The target was the FAD-binding FR-type domain of NADH-cytochrome b5 reductase 2 from Scheffersomyces stipitis: DEWIDLKLISSHDLSHDTKHLVFELPNKDDVSGLVTASLLMTKFVTPKGSNVIRPYTPVSDTEQAGTIDFVVKKYEGGKMSSHIHDLKPNDTLSFKGPFVKWKWE

The starting design was a 73-residue minibinder: SREEMREVKIRVAAIMLKEFPSVDFTSADGRFIAIGHRMDDPKSLERLERELRRSVPDYRITRNGNRIEFVRQ

This is the structural model for those sequences.
Amino acid sequence: DEWIDLKLISSHDLSHDTKHLVFELPNKDDVSGLVTASLLMTKFVTPKGSNVIRPYTPVSDTEQAGTIDFVVKKYEGGKMSSHIHDLKPNDTLSFKGPFVKWKWE
Amino acid sequence: SREEMREVKIRVAAIMLKEFPSVDFTSADGRFIAIGHRMDDPKSLERLERELRRSVPDYRITRNGNRIEFVRQ
């Protein structure tokens, strides 16, 4: 229930506007603990001090240890998607969650 | 395998995001379901299903509304 900073360990292009990103969890034995259709809130602070907060759902399995995966499309004018695409390995991004989005039938 | 399914989900996400604003996943027992948002344009869905079948031929694909189930063949 608190913001935690996770380190980006890899980023690679899937297409001209979509990347696969892998973030490191605080401990290598940690798992995301996400149930089906859970989301994580992401946050960064702009140079002017404003918070940008957006939800993303990982593509990685809830039982994946040590890391979490995201697939992110960059949108024109999308502050968070652009920020995520600009991240380099060892940069961090703040996460909070998980949040249950809905139950599936 | 778990690693194989992870790679397939990444590929499916990239394809679905071409036409739709978001995609979520749920997995169980050697299958997974991709859940899209606002998947109600027949032409976009037709293109999506064609591309998915081409891209992951080892999986059987069944769509029900916003949900697409992938089962390893």

The site combined target strands, bearing Leu14, His20, Asp69, Val71 and Lys73, with loops bearing Thr36, Thr57, Val59, Asp61, Gln64 and Tyr75. It thus offered both nonpolar surface and acidic side chains, which the binder met mainly through its first helix and first strand.

All structures and outcomes described here came from computation, and none from experiment. Each candidate was made from the running best, initially the starting design.

## Candidate 1: Arg2→Lys/Ile10→Phe/Arg67→Tyr

In summary, Arg2→Lys/Ile10→Phe/Arg67→Tyr was a large predicted setback. In the binder's first helix, Arg2 had formed salt bridges with target Asp61 and Glu63, and Ile10 had nestled against target Leu14, His20 and Val71. Binder Arg67, in the fourth strand, had only grazed target Glu105.

The variant could not be placed reliably on the target. A phenyl ring may have been too bulky for the space isoleucine filled, but no mutation could be blamed individually. The starting design was kept.

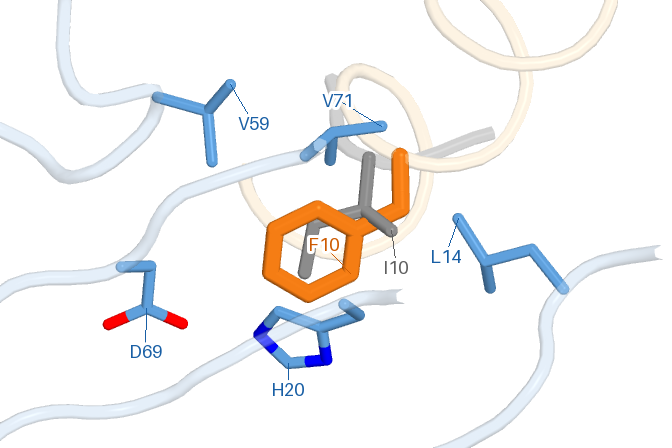
Ile10→Phe near target Leu14, His20 and Val71, with the old side chain in gray, the new one in orange and target residues in blue. Throughout, dashed lines are the polar contacts of just the one model drawn; the text follows the consensus of the predictions, so the two can differ.

## Candidate 2: Arg6→His/Leu17→Trp

Once Arg6→His/Leu17→Trp was made, the modelled interaction with the target was severely undermined. Both positions lay in the first helix, where Arg6 had paired with target Asp69 and Leu17 had made a backbone hydrogen bond to target Lys73.

No dependable arrangement of the complex emerged. Histidine is shorter than arginine and usually uncharged, while tryptophan needs much more room than leucine, so either change might have disturbed the helix's fit. Neither was retained.

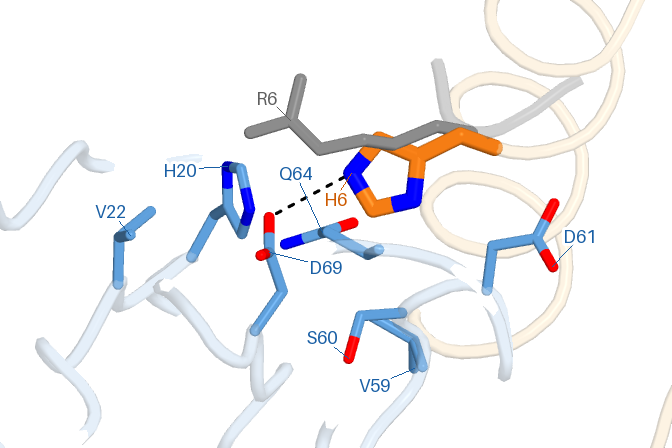
Arg6→His beside target Ser60, Gln64 and Asp69.

## Candidate 3: Arg6→His/Lys18→Gln/Asp24→Tyr

With Arg6→His/Lys18→Gln/Asp24→Tyr engineered into it, the binder was predicted to be an essentially unchanged partner. His6 replaced the salt bridge to target Asp69 with a hydrogen bond and rested against that residue and target Ser60. Farther along the helix, Gln18 brushed target Lys73 as lysine had. In the first strand, Tyr24 lay against target Thr57 and Lys101, giving up aspartate's hydrogen bond to the former, salt bridge to the latter and contact with target Trp102.

New packing may have offset the lost polar bonds. Since His6 was tolerated here, Trp17 became the likelier cause of the previous setback. The starting design remained the running best.

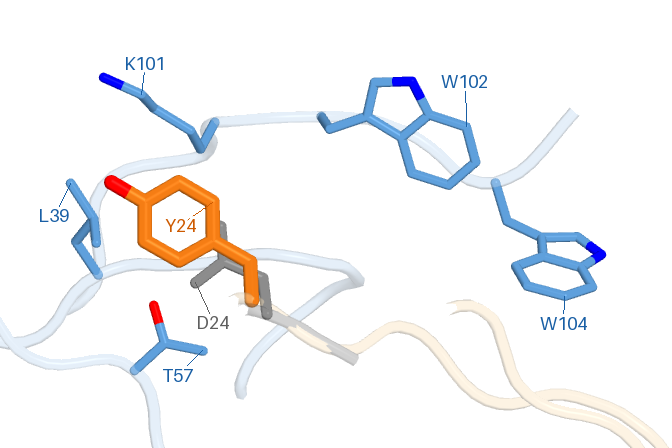
Asp24→Tyr with target Thr57, Lys101 and Trp102.

## Candidate 4: Arg6→Lys/Asp24→Ser/Ile35→Arg

The Arg6→Lys/Asp24→Ser/Ile35→Arg variant gained predicted affinity. Lys6 preserved the salt bridge to target Asp69, packed against it and target Ser60, and added a hydrogen bond to target Gln64. Ser24 kept only the packing against target Thr57. In the second strand, Ile35 had leaned on target Trp104, whereas Arg35 found no lasting partner.

The richer contacts at position 6 offered one explanation, and removing an aspartate from a binder facing acidic loops offered another. The effects could not be separated, and all three mutations entered the running best.

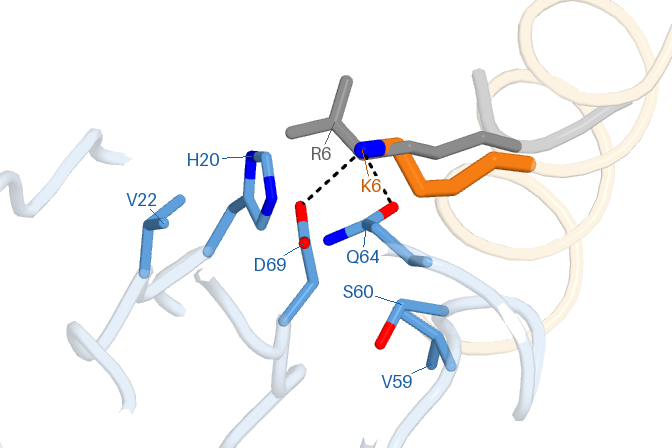
Arg6→Lys among target Ser60, Gln64 and Asp69.

## Candidate 5: Arg2→Ile/Lys9→Ala/Phe20→Ser

Computed binding after Arg2→Ile/Lys9→Ala/Phe20→Ser deteriorated sharply. Ile2 could not form arginine's salt bridges to target Asp61 and Glu63, and Ala9, in the same helix, lost lysine's hydrogen bond to the backbone of target Val59. In the binder loop that followed, Ser20 gained a backbone hydrogen bond to target Tyr75, which phenylalanine had scarcely reached.

Stripping positive side chains from beside an acidic loop probably outweighed that gain. The candidate was discarded.

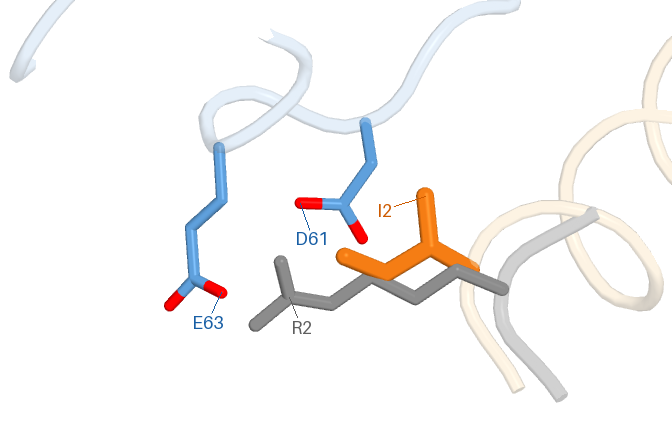
Arg2→Ile opposite target Asp61 and Glu63.

## Candidate 6: Lys6→Asn

Predicted affinity after Lys6→Asn stood below that of the running best. Lysine had engaged target Ser60, Gln64 and Asp69, but asparagine made only glancing contact with Gln64. The salt bridge from binder Arg2 to target Glu63 also disappeared.

This single mutation suggested that position 6 had to reach target Asp69. Charge might not have been essential, since histidine had managed with a hydrogen bond and packing in candidate 3, but asparagine supplied neither. Lys6 stayed.

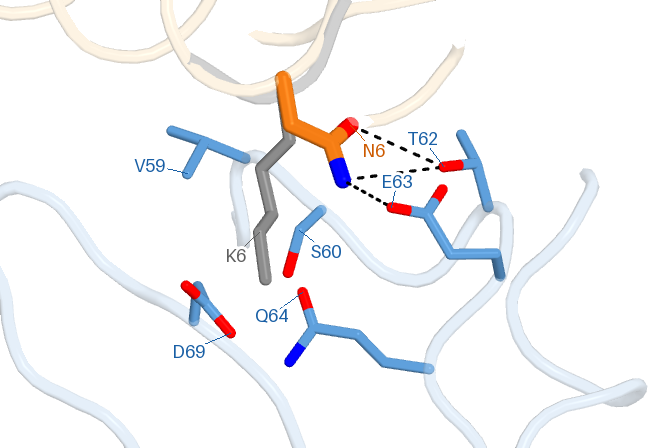
Lys6→Asn near target Ser60, Glu63, Gln64 and Asp69.

## Candidate 7: Lys9→Met/Ile10→Trp/Leu17→Asp

The prediction for Lys9→Met/Ile10→Trp/Leu17→Asp amounted to a major setback. Along the binder helix, Lys9 had bonded to the backbone of target Val59, and Ile10 had sat against target Leu14, His20 and Val71. Leu17 had covered target Val71 and Lys73, with a backbone hydrogen bond to the latter.

The variant's position on the target was too uncertain to read new contacts. Each mutation was a plausible contributor: methionine lacked lysine's hydrogen-bond donor, tryptophan added bulk, and aspartate brought charge to a nonpolar contact. None was carried forward.

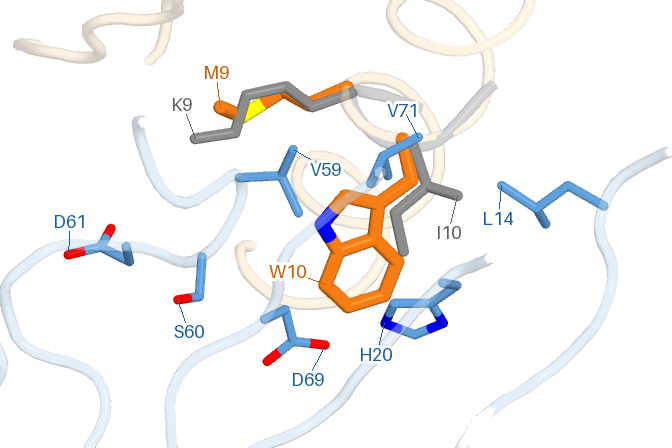
Ile10→Trp and Lys9→Met, with the variant laid onto the earlier design's pose, near target Leu14, His20, Val59 and Val71.

## Candidate 8: Lys6→Arg/Ser27→Lys

Once Lys6→Arg/Ser27→Lys was made, the predicted interaction was strengthened. The restored Arg6 kept the salt bridge to target Asp69 and the hydrogen bond to target Gln64, though not lysine's packing. In the first strand, Ser27 had lacked a steady partner, while Lys27 just reached target Asp61. Elsewhere, binder Arg2 lost its salt bridge to target Glu63, Ile10 its packing against target Val71, and Pro21 its backbone hydrogen bond to target Tyr75.

These contacts did not readily explain the gain, although opposite charges attract at a distance and Lys27 may have benefited from the acidic loop. The pair became part of the running best.

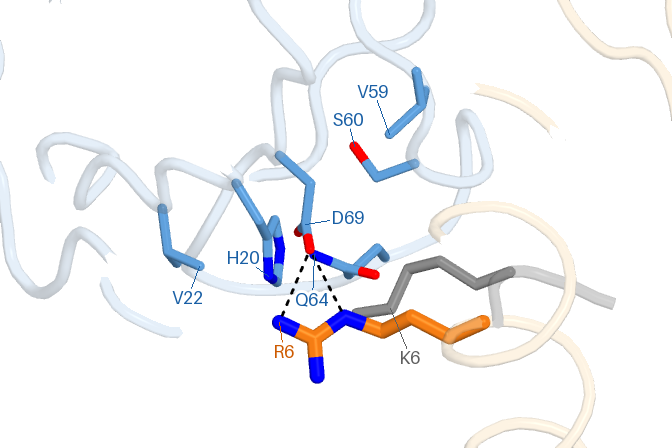
Lys6→Arg alongside target Ser60, Gln64 and Asp69.

## Candidate 9: Lys18→Glu/Phe25→Asp

Engineering in Lys18→Glu/Phe25→Asp gave the target what was predicted to be a far looser partner. Glu18, like lysine, hardly met target Lys73. In the first strand, Phe25 had rested on target Val59, whereas Asp25 put a negative charge close to target Asp61.

The binder shifted. Its Lys9 lost a salt bridge to target Asp61, and its Leu17 lost the packing with target Val71 and the backbone bond to target Lys73. Binder Arg2, Ile10 and Glu19 gained contacts with target Asp61, Val71 and Tyr75, respectively. Charge repulsion and lost aromatic packing likely outweighed these, and the running best was unchanged.

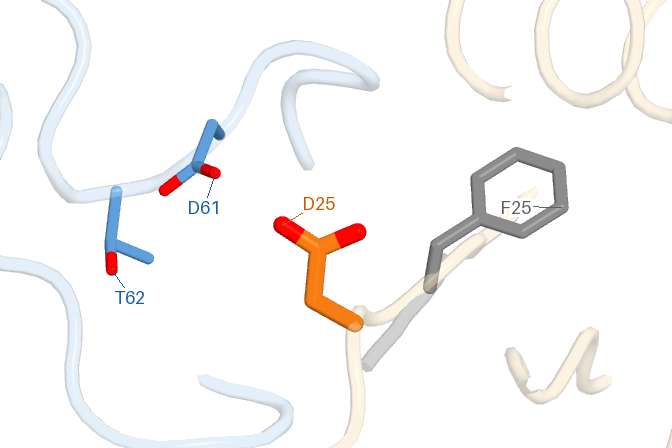
Phe25→Asp near target Asp61 and Thr62, with the old binder laid onto the new pose.

## Candidate 10: Lys9→Ala

The Lys9→Ala variant lost modelled affinity. Lysine had both hydrogen-bonded to the backbone of target Val59 and paired with target Asp61, while alanine merely skimmed Val59. Binder Ile10 regained target Val71, but binder Ala14 parted from target Leu14.

Made alone, this mutation pointed to the value of lysine's long reach and charged tip, and suggested that Ala9 had contributed to the decline of candidate 5. Lys9 was retained.

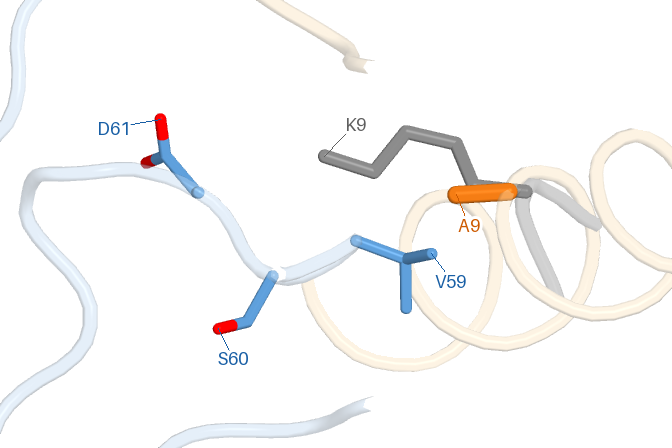
Lys9→Ala beside target Val59, Ser60 and Asp61.

## Candidate 11: Lys27→Ile

Predicted binding after Lys27→Ile deteriorated greatly. Isoleucine pressed against target Asp61, which lysine had only approached, and binder Ile10 again recovered target Val71.

Closer contact was evidently not enough. The mutation removed a positive charge and set a hydrocarbon against a carboxylate, probably hindering its hydration while offering no bond in return. Lys27 stayed, and now looked a likely contributor to the gain in candidate 8.

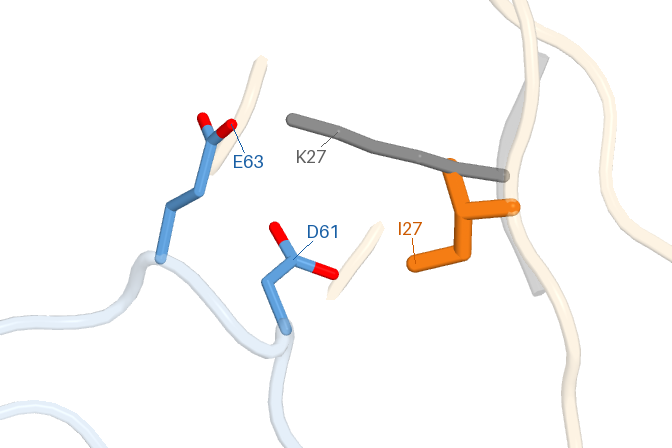
Lys27→Ile next to target Asp61 and Glu63.

## Candidate 12: Ser24→Ile

Expected affinity after Ser24→Ile fell below that of the running best. Ser24 had by now only a faint contact with target Thr57, while isoleucine packed against target Ala37 and Thr57.

The contacts did not account for the loss. Size alone was a doubtful cause, because tyrosine had been tolerated here, alongside other mutations, in candidate 3. Serine was kept.

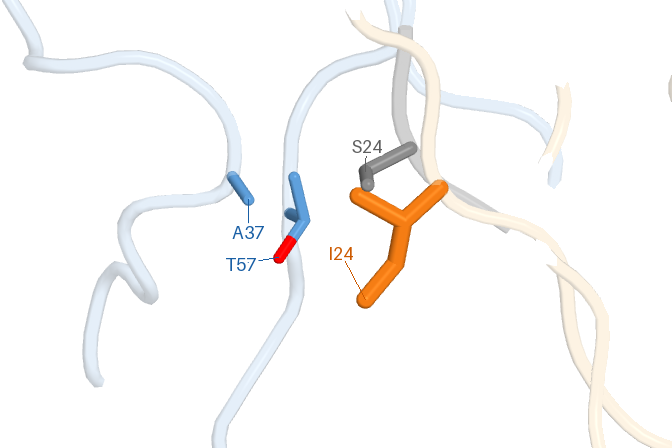
Ser24→Ile with target Ala37 and Thr57.

## Candidate 13: Arg6→Met/Ile10→Ser/Pro21→Ile

In summary, Arg6→Met/Ile10→Ser/Pro21→Ile was a severe computed setback. Binder Arg6 had bonded to target Gln64 and Asp69, Ile10 had lain against target Leu14 and His20, and Pro21 had lightly touched target Tyr75.

No trustworthy model of the complex resulted. Methionine could not reproduce arginine's polar bonds, and serine offered little nonpolar surface, so the helix may have lost neighboring anchors at once. The part played by Ile21 was unknown, and all three mutations were dropped.

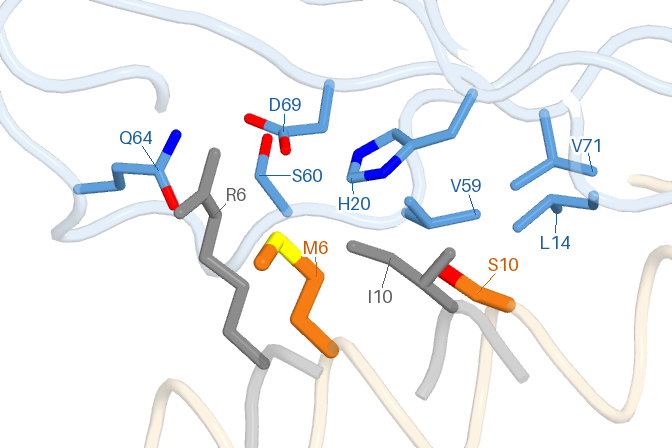
Arg6→Met and Ile10→Ser facing target Leu14, His20, Gln64 and Asp69.

## Candidate 14: Pro21→Arg

Once Pro21→Arg was made, the modelled interaction grew stronger. Proline, in the binder's first strand, had been only marginally in contact with target Tyr75. Arginine packed against that tyrosine and restored the backbone hydrogen bond seen in the starting design. Binder Ile10 also settled back onto target Val71.

Arginine's long side chain suits an aromatic neighbor, and removing proline's ring may have let the strand adjust. As the only change, this mutation earned the credit and joined the running best.

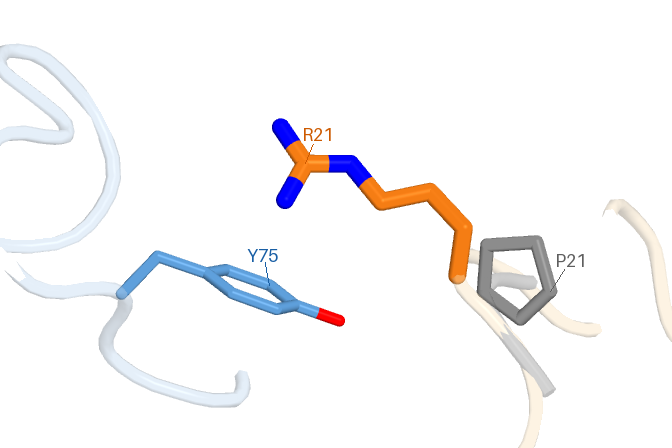
Pro21→Arg beside target Tyr75.

## Candidate 15: Phe20→Ala

With Phe20→Ala engineered in, the binder was expected to be about as tight a partner as before. Both phenylalanine and alanine at this loop position only brushed target Tyr75.

The ring apparently contributed little to the interface, which also made its removal a less likely cause of the decline in candidate 5. With no clear gain, the running best kept Phe20.

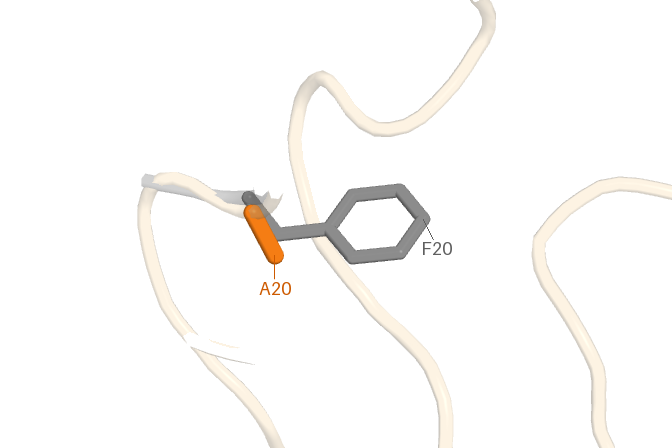
Phe20→Ala, with no target residue close enough to be drawn.

## Candidate 16: Ala13→Ile/Lys18→Glu

The Ala13→Ile/Lys18→Glu variant suffered a large loss of predicted affinity. In the binder helix, Ala13 had fitted against target Val71, while Lys18 had made only passing contact with target Lys73.

The variant found no convincing placement. A branched side chain where a methyl group had sufficed could have pushed the helix away. However, Glu18 had also appeared in the much poorer candidate 9, so the charge reversal could not be excused. Neither mutation was adopted.

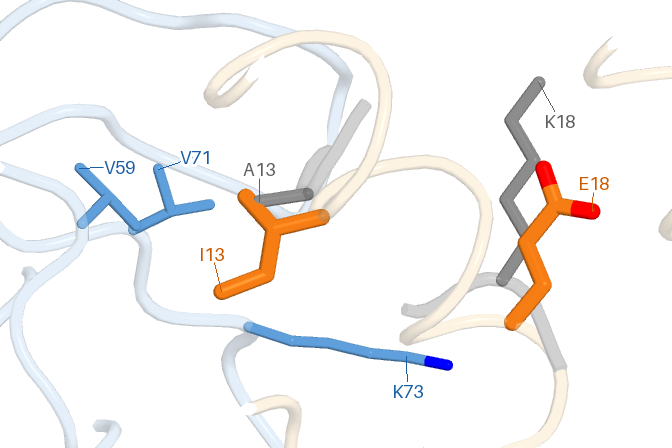
Ala13→Ile and Lys18→Glu near target Val59, Val71 and Lys73.

## Candidate 17: Ala14→Phe/Lys18→Asp/Ser24→Trp

Computed binding after Ala14→Phe/Lys18→Asp/Ser24→Trp deteriorated steeply. In the helix, Phe14 extended alanine's contact with target Leu14 to target Ser15 and Thr18, and Asp18 formed a salt bridge with target Lys73. In the strand, Trp24 covered target Ala37 and Thr57, where serine had most recently packed against Ala37 alone.

The added contacts left the loss unexplained. Bulky rings may have strained the fit, or another acidic residue may have suited the site poorly. The candidate was set aside.

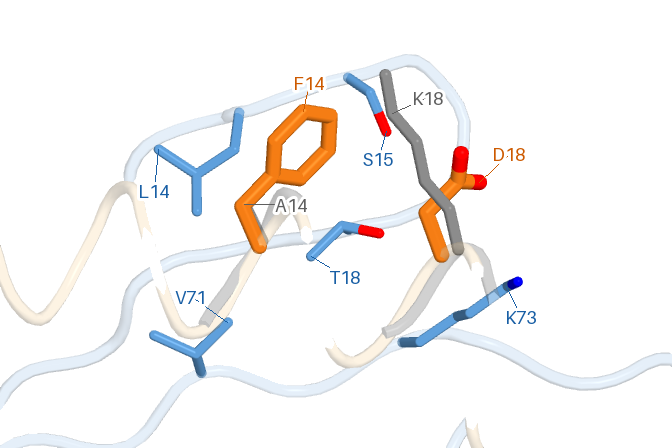
Ala14→Phe and Lys18→Asp with target Leu14, Ser15, Thr18 and Lys73.

## The resulting design

The overall best was candidate 14: SREEMREVKIRVAAIMLKEFRSVSFTKADGRFIARGHRMDDPKSLERLERELRRSVPDYRITRNGNRIEFVRQ

It carried Pro21→Arg/Asp24→Ser/Ser27→Lys/Ile35→Arg, with position 6 returned to its original arginine. Its predicted binding was far better than that of the starting design, and its interface was modelled with confidence.

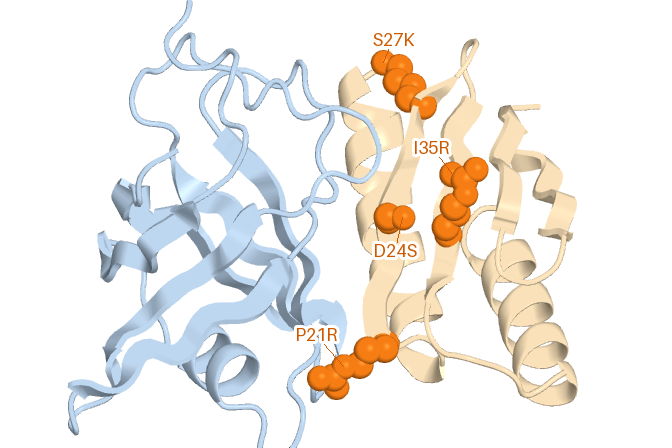
The whole final complex, with the target in pale blue, the binder in pale orange and side chains that differ from the start as orange spheres.

The predictions favored a binder that met the target's acidic residues with long, positive side chains: Arg6 at target Asp69 and Gln64, Lys9 at target Asp61 and the Val59 backbone, and Lys27, which in the final model also formed a salt bridge with target Asp61. Lysine and histidine appeared workable at position 6, though only in combination with other mutations.

Over target Leu14, His20 and Val71, they favored a compact nonpolar helix face made of binder Ile10, Ala13, Ala14 and Leu17, the last also making a backbone hydrogen bond to target Lys73. Along the binder's first strand, they favored Arg21 against target Tyr75, a small Ser24 by target Ala37, an aromatic Phe25 on target Val59, and Thr26 on target Thr36.

The clearest things to avoid, each tested alone, were short neutral side chains at binder positions 6 and 9 and isoleucine at 24 or 27. Combined mutations also argued, less directly, against enlarging the nonpolar helix residues or making them polar, and against acidic residues at 18 or 25. Across the site, the predictions favored complementary charge and a close fit over added contact alone.